The target is an HTH arsR-type domain-containing protein from Exiguobacterium.

Target sequence: MDSRHTEEQADLLALQKFQHNFENSLKSSIIYLLRDGALTIGELEQRIDQSHGQILEQLQELIEDGLVIQQMSEKVHGLAYYLTAPAEDLVRQFKESIRWSKQHIRY

Starting binder: MKSKAERFAEYMVKHSDDEELREAIRKVLRYAKTDKEARDLLARVYLFYTYGLGLPGFEESLERLKEDMKKFVARKEAAQ

Structure prediction before any mutation:
Amino acid sequence: MDSRHTEEQADLLALQKFQHNFENSLKSSIIYLLRDGALTIGELEQRIDQSHGQILEQLQELIEDGLVIQQMSEKVHGLAYYLTAPAEDLVRQFKESIRWSKQHIRY
Amino acid sequence: MKSKAERFAEYMVKHSDDEELREAIRKVLRYAKTDKEARDLLARVYLFYTYGLGLPGFEESLERLKEDMKKFVARKEAAQ
């Protein structure tokens, strides 16, 4: 059973409740998914229910904003995406928001 | 060319109702061209307001960010 994927999807939904618009919701999901290390766009597509083009567009904006770095990775034979230091600081806040949301949904 | 974080910082200095925040940002801005830690602090301000506003704990995190900015400025001023 893949309880990590189920829990991760619930985490993403909880985080999305606090975002003001779709683009910030998608960007926040991408930032959160990158919390444990680099992912390719294919890996992001497996974990976010959005099109390749929508995810790529938001990744490019995150790179322009200094939140994400795109690098060629020989390990995955392609482009991988990493968080920058300022973005890692934001992940802590996202985790707190997820924790708060889970506590307020009927425990 | 100024980053989005630098432009946002200048906007906040002019428009924020939080006098403590304005002063902290103004002082960090003095070092933005020469100090990566200053640029990272300004990036944190921009990112918190862009993605963190409205999240639980935003105000507590903002107070911590203000403290980090003040500590940075104090270190730079002590080195002069």

Nothing here is measured: every structure and binding outcome is a computational prediction.

Problem: Is predicted binding impaired by D35->S, in a binder loop?

Solution: No, it's roughly preserved. The model cannot place the binder reliably with either residue. The starting design remains the incumbent, the best so far and the base for each new variant.

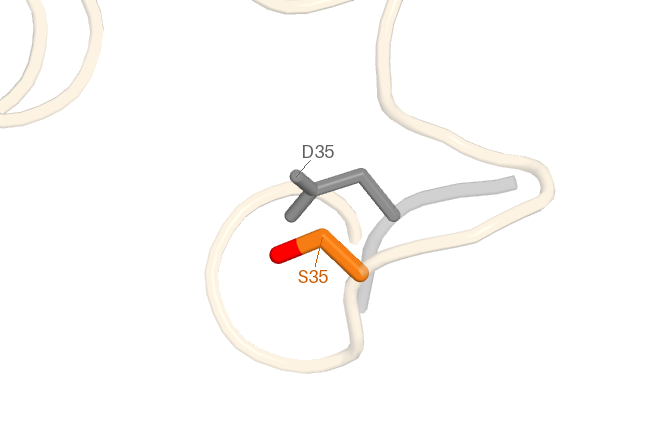
D35->S has no target residue near enough to draw; close-ups show old side chains in gray, new ones in orange and target residues in blue. These views use one predicted model apiece and draw its polar contacts as dashes; the text counts only contacts that most of the models share.

Problem: Does L55->S in a loop, with R64->K in helix 4, count as affinity-enhancing, affinity-reducing or neutral?

Solution: Affinity-reducing, by prediction. One change removes a greasy side chain and the other keeps a positive charge, but without a dependable pose, contacts can't explain the loss. Neither is kept.

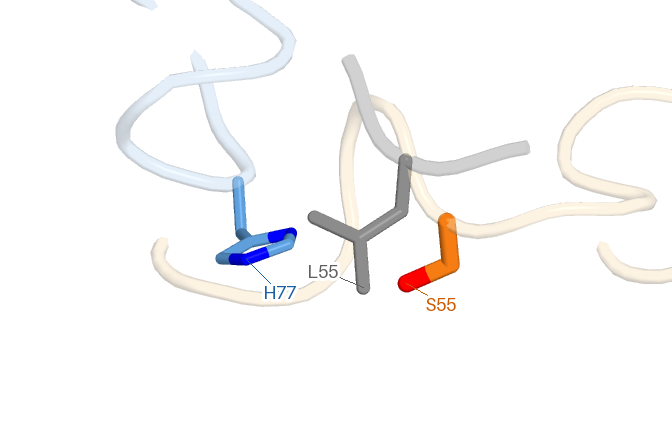
L55->S beside target H77, with the old binder laid onto the new pose.

Problem: Does D40->N in helix 3, with L55->Y, compromise binding relative to the incumbent?

Solution: Yes, the model says it does. A charge disappears and the loop gains an aromatic ring, but the binder's placement stays uncertain, as does the cause. Both are dropped.

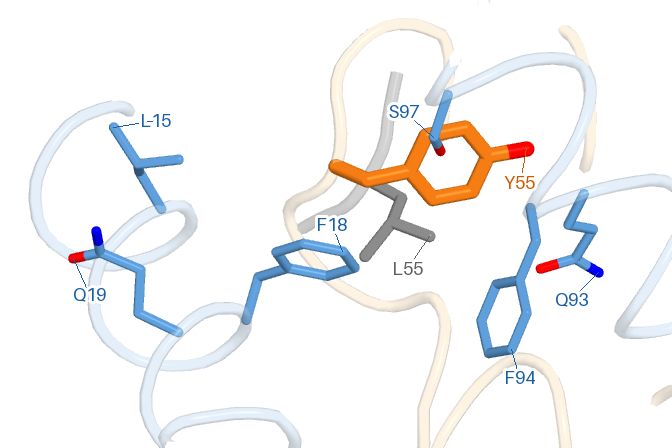
L55->Y with target L15, F18, Q19, Q93, F94 and S97.

Problem: Which direction does computed binding move with D40->E?

Solution: Downward. The acid is just one carbon longer, and there is still no trustworthy pose to show why that matters. D40 stays.

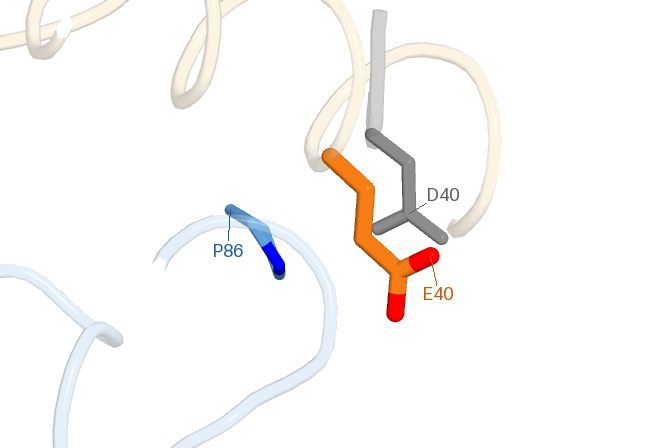
D40->E beside target P86.

Problem: How does S61->N, in helix 4, look for binding?

Solution: Unremarkable, with predicted binding about unchanged. Trading one small polar residue for another leaves the pose unresolved, and the incumbent stands.

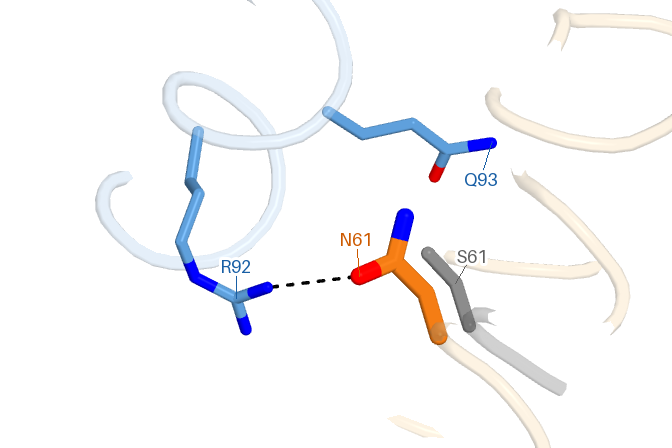
S61->N with target R92 and Q93.

Problem: Will F48->L in helix 3, with S61->F, let the binder engage the target more strongly?

Solution: Yes, more strongly, the model predicts. A credible pose now emerges. Binder F61 rests against target R92, Q93 and E96, whose side-chain stems offer carbon surface to a ring, while binder L48 only grazes target Q93. The credit can't be divided, and both changes enter the incumbent.

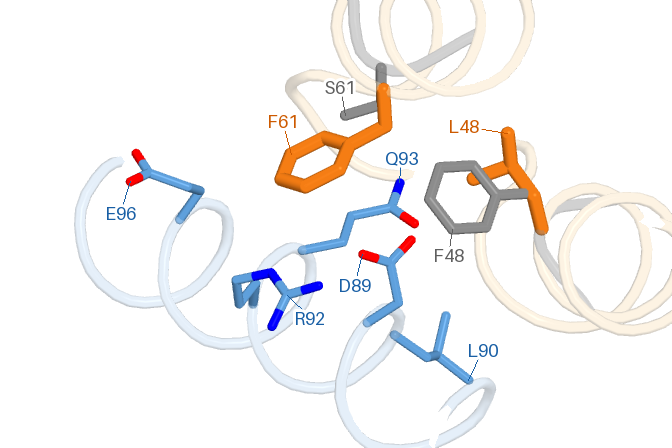
S61->F and F48->L with target D89, L90, R92, Q93 and E96.

Problem: Is predicted binding impaired by Y51->W, in helix 3?

Solution: Yes, severely. Binder Y51 nestles among target N24, K27, L67, L90 and F94, hydrogen-bonds to D65, and makes a backbone hydrogen bond with Q19. With tryptophan, the pose is no longer dependable. The larger ring, lacking a hydroxyl, probably fits this partly greasy, partly polar site badly. Y51 stays.

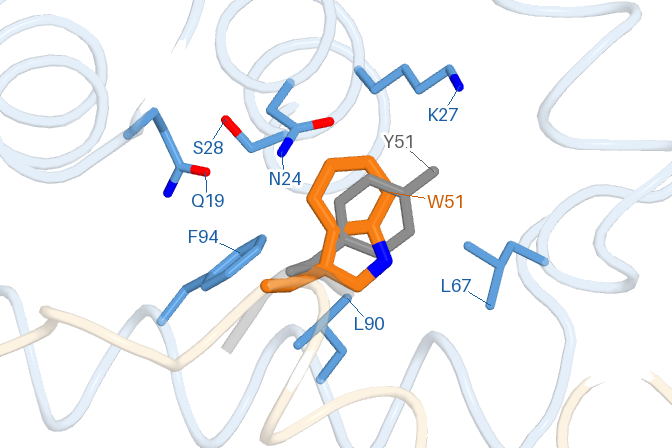
Y51->W with target Q19, N24, K27, S28, L67, L90 and F94.

Problem: Is Y51->G, with G57->K in the loop, affinity-enhancing, affinity-reducing or neutral?

Solution: Strongly affinity-reducing in the model, which loses track of the pose. Binder G57 has no consistent target contact, whereas Y51 has many, so removing the ring is the likelier cause, though losing a flexible loop glycine could contribute. Both are rejected.

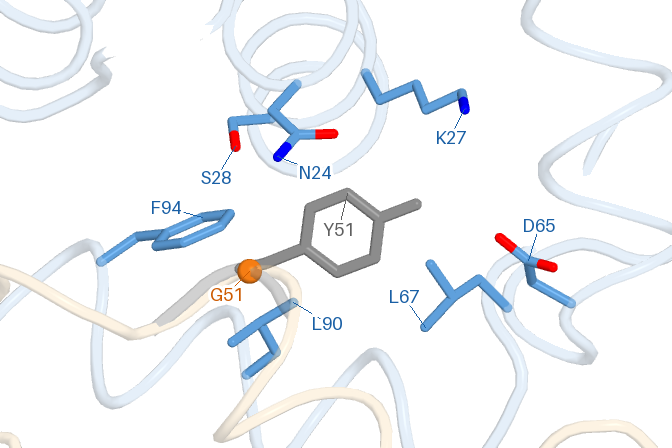
Y51->G, laid onto the earlier pose, with target N24, K27, S28, D65, L67, L90 and F94.

Problem: Does L48->F, with P56->H in the loop, compromise binding relative to the incumbent?

Solution: Yes, predicted binding suffers badly, and the placement becomes uncertain. Binder P56 lies against target F18 and W100, with a backbone hydrogen bond to S97. Histidine may spoil that snug fit of proline against aromatic rings, but the return to F48 could also be responsible. The incumbent holds.

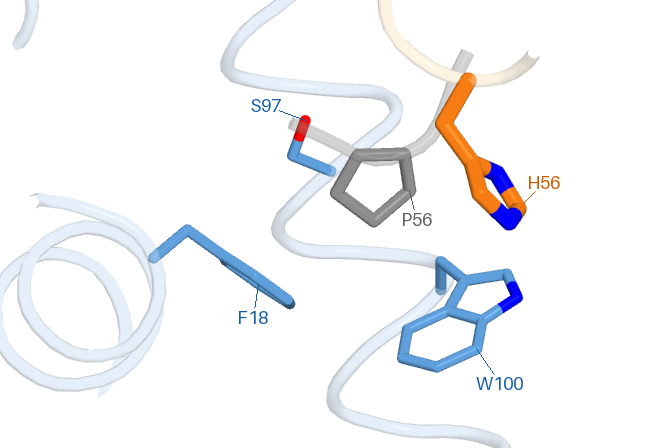
P56->H, laid onto the earlier pose, with target F18, S97 and W100.

Problem: Which direction does computed binding move with L55->S and F61->E?

Solution: Sharply downward, and no reliable pose survives. Binder L55 gives up its contact with target F18 and F94, while position 61 trades its ring for an acid near target E96. Either loss of hydrophobic surface could explain it. Neither change is kept.

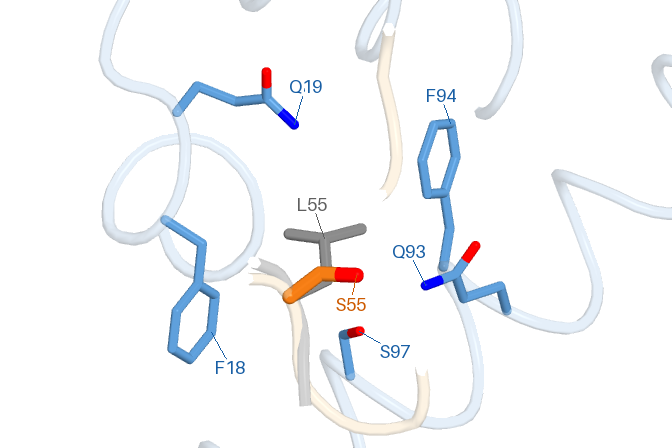
L55->S, laid onto the earlier pose, with target F18, Q19, Q93, F94 and S97.

Problem: How do L47->A and T50->K, both in helix 3, look for binding?

Solution: Very promising: predicted binding improves greatly. Binder T50 only brushes target N24, but K50 forms a salt bridge with D65, despite lying near the target's positive K27. Binder A47 keeps leucine's contact with target L67 and gives up P86.

Elsewhere, binder K4 gains a salt bridge to target E64, and binder Y46 a hydrogen bond to D65. Binder R44 loses its packing against target D89, and binder P56 its hydrogen bond to S97. Perhaps the smaller residue lets the helix settle while lysine engages the acidic patch. The pair joins the incumbent.

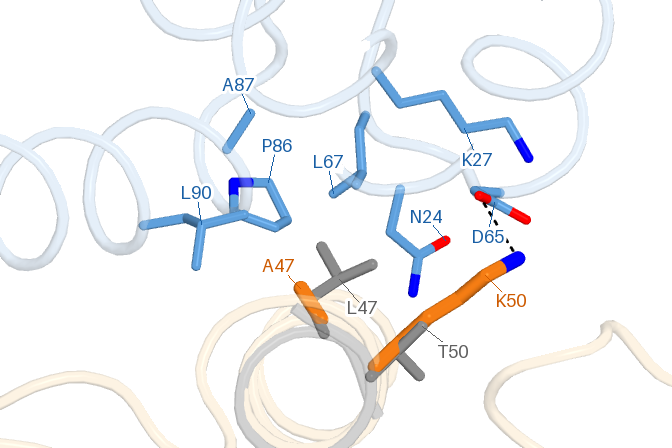
L47->A and T50->K with target N24, K27, D65, L67, P86, A87 and L90.

Problem: Will A43->I, in helix 3, let the binder engage the target more strongly?

Solution: Yes, much more strongly, by prediction. Alanine reaches only target P86, while isoleucine also covers G66. Glycine has no side chain, so the branched hydrocarbon plausibly fills open space above it. I43 is carried forward.

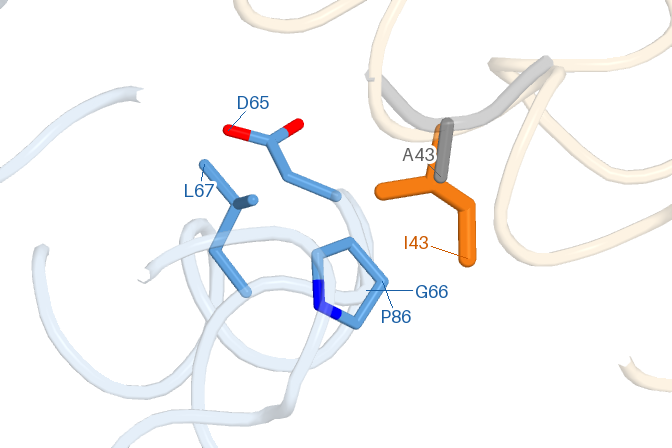
A43->I with target D65, G66, L67 and P86.

Problem: Is predicted binding impaired by A47->Q?

Solution: Yes, heavily. Glutamine keeps the contact with target L67, adds L90 and hydrogen-bonds to the P86 backbone, while binder K4 stops nestling against target E64. More contacts need not mean a better fit: a long polar side chain may crowd this greasy spot. A47 stays.

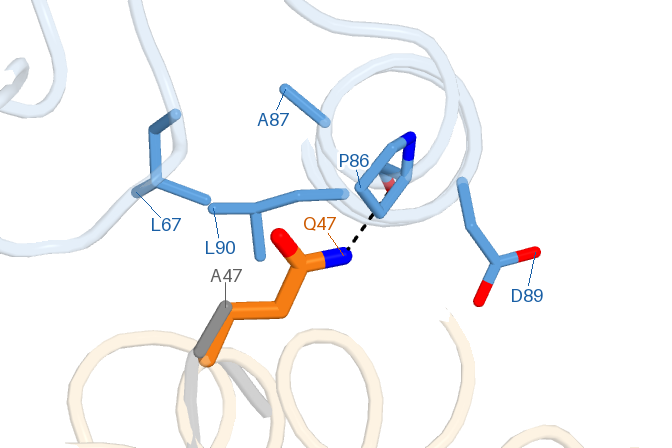
A47->Q with target L67, P86, A87, D89 and L90.

Problem: Is A47->V with K50->Q affinity-enhancing, affinity-reducing or neutral?

Solution: Strongly affinity-reducing, as modelled. Binder V47 still meets target L67, but Q50 has a backbone hydrogen bond with target N24 and no salt bridge to D65. Binder F61 gains target E96, while K4, I43 and Y46 lose contacts with target E64, G66 and D65, respectively. The missing charge is a plausible cause, and the variant is discarded.

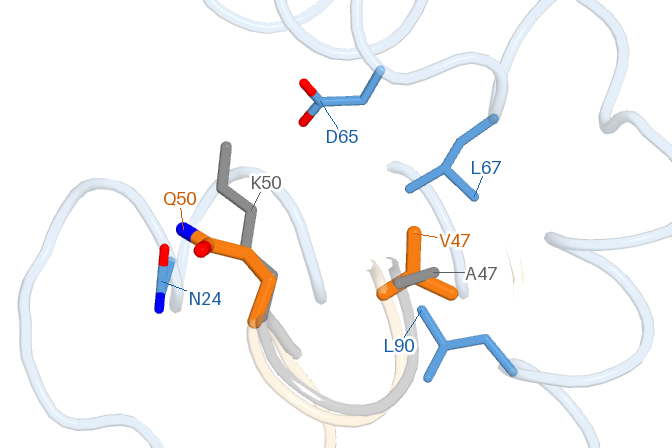
K50->Q and A47->V with target N24, D65, L67 and L90.

Problem: Does Y46->N with A47->V compromise binding relative to the incumbent?

Solution: No, predicted binding roughly matches it. Binder N46 loses tyrosine's hydrogen bond and packing with target D65, while V47 touches L90 as well as L67, and F61 gains E96. Valine looks tolerable, which points to K50->Q in the previous loss, though these two changes might offset each other. The incumbent stands.

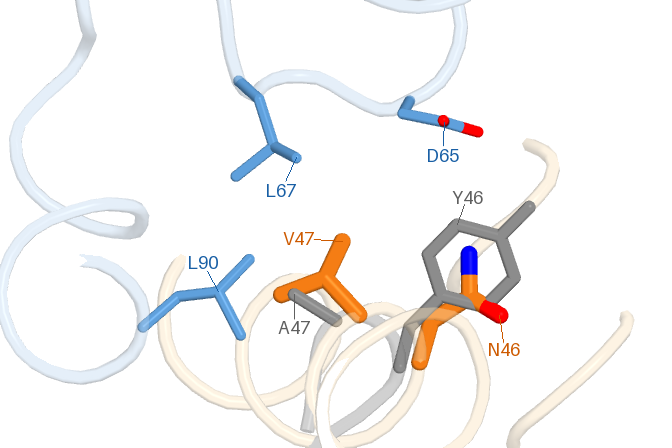
A47->V and Y46->N with target D65, L67 and L90.

Problem: Which direction does computed binding move with I43->M and G57->S?

Solution: Steeply downward, leaving the pose in doubt. Binder I43 covers target G66 and P86, whereas G57 only skims Q93. Flexible methionine may fit less well than isoleucine, or serine may distort the loop. Both are dropped.

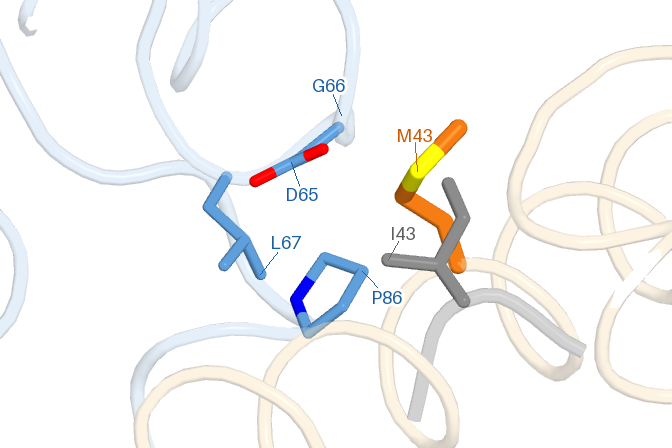
I43->M, laid onto the earlier pose, with target D65, G66, L67 and P86.

Problem: How does K4->E in helix 1, with F61->D, look for binding?

Solution: Poor; predicted binding deteriorates. Binder K4 forms salt bridges with target E64 and D65, which E4 scarcely reaches and would be expected to repel. Binder D61 gains a salt bridge to target R92 and a hydrogen bond to Q93, but the ring is gone. Binder A47 picks up target L90, and L55 loses S97. The new bonds apparently fall short of repaying the losses, and neither change is kept.

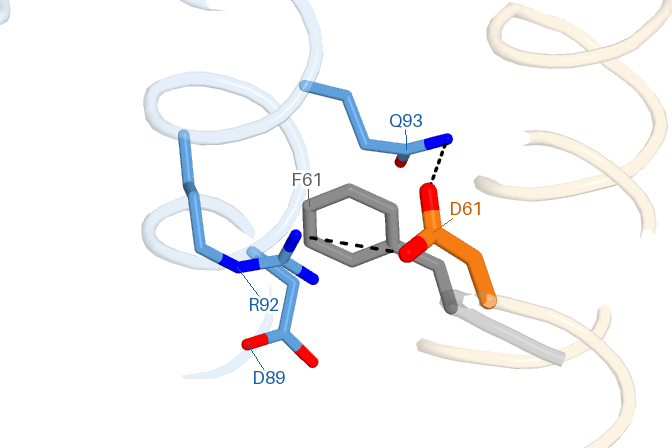
F61->D with target D89, R92 and Q93.

Problem: Will K36->Q in helix 3, with E60->R in helix 4, let the binder engage the target more strongly?

Solution: Yes, more strongly, the model predicts. Neither position holds a lasting target contact before or after. Binder F61 gains contact with target E96, but so it does in variants that fail to improve, so the contacts don't explain this result. Both changes are kept.

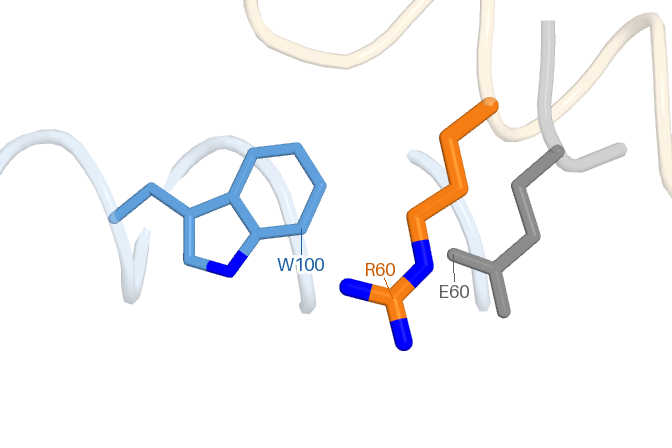
E60->R with target W100.

That variant is the best overall, predicted to bind far better than the start, with a confidently modelled interface. It carries K36->Q, A43->I, L47->A, F48->L, T50->K, E60->R and S61->F.

Final binder: MKSKAERFAEYMVKHSDDEELREAIRKVLRYAKTDQEARDLLIRVYALYKYGLGLPGFERFLERLKEDMKKFVARKEAAQ

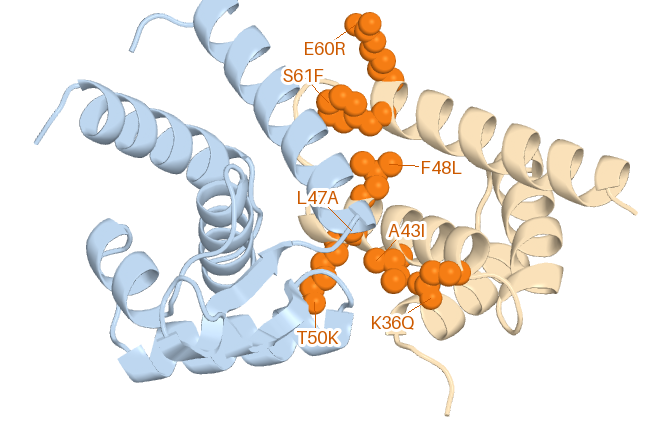
The final complex, with the target pale blue, the binder pale orange and side chains that differ from the start as orange spheres.

The predictions favor an interface built on the binder's helix 3 and the loop after it. Tyrosine at 51 serves both the target's greasy L67, L90 and F94 and its charged D65. Isoleucine at 43 covers target G66 and P86, and position 47 suits a small nonpolar residue against L67. Binder L55 and P56 lie against the target's aromatic F18, F94 and W100, and a ring at 61 rests on Q93 and E96.

Around that core, the predictions favor positive charges facing the target's acids: binder K4 and K50 at the E64 and D65 patch, R44 at D89 and R64 at E96. They argue against replacing Y51 or putting glutamine at 47. More tentatively, since the changes come in pairs, they also discourage removing the charge at 4 or 50, methionine at 43, acids at 61 and substitutions in the loop from 55 to 57.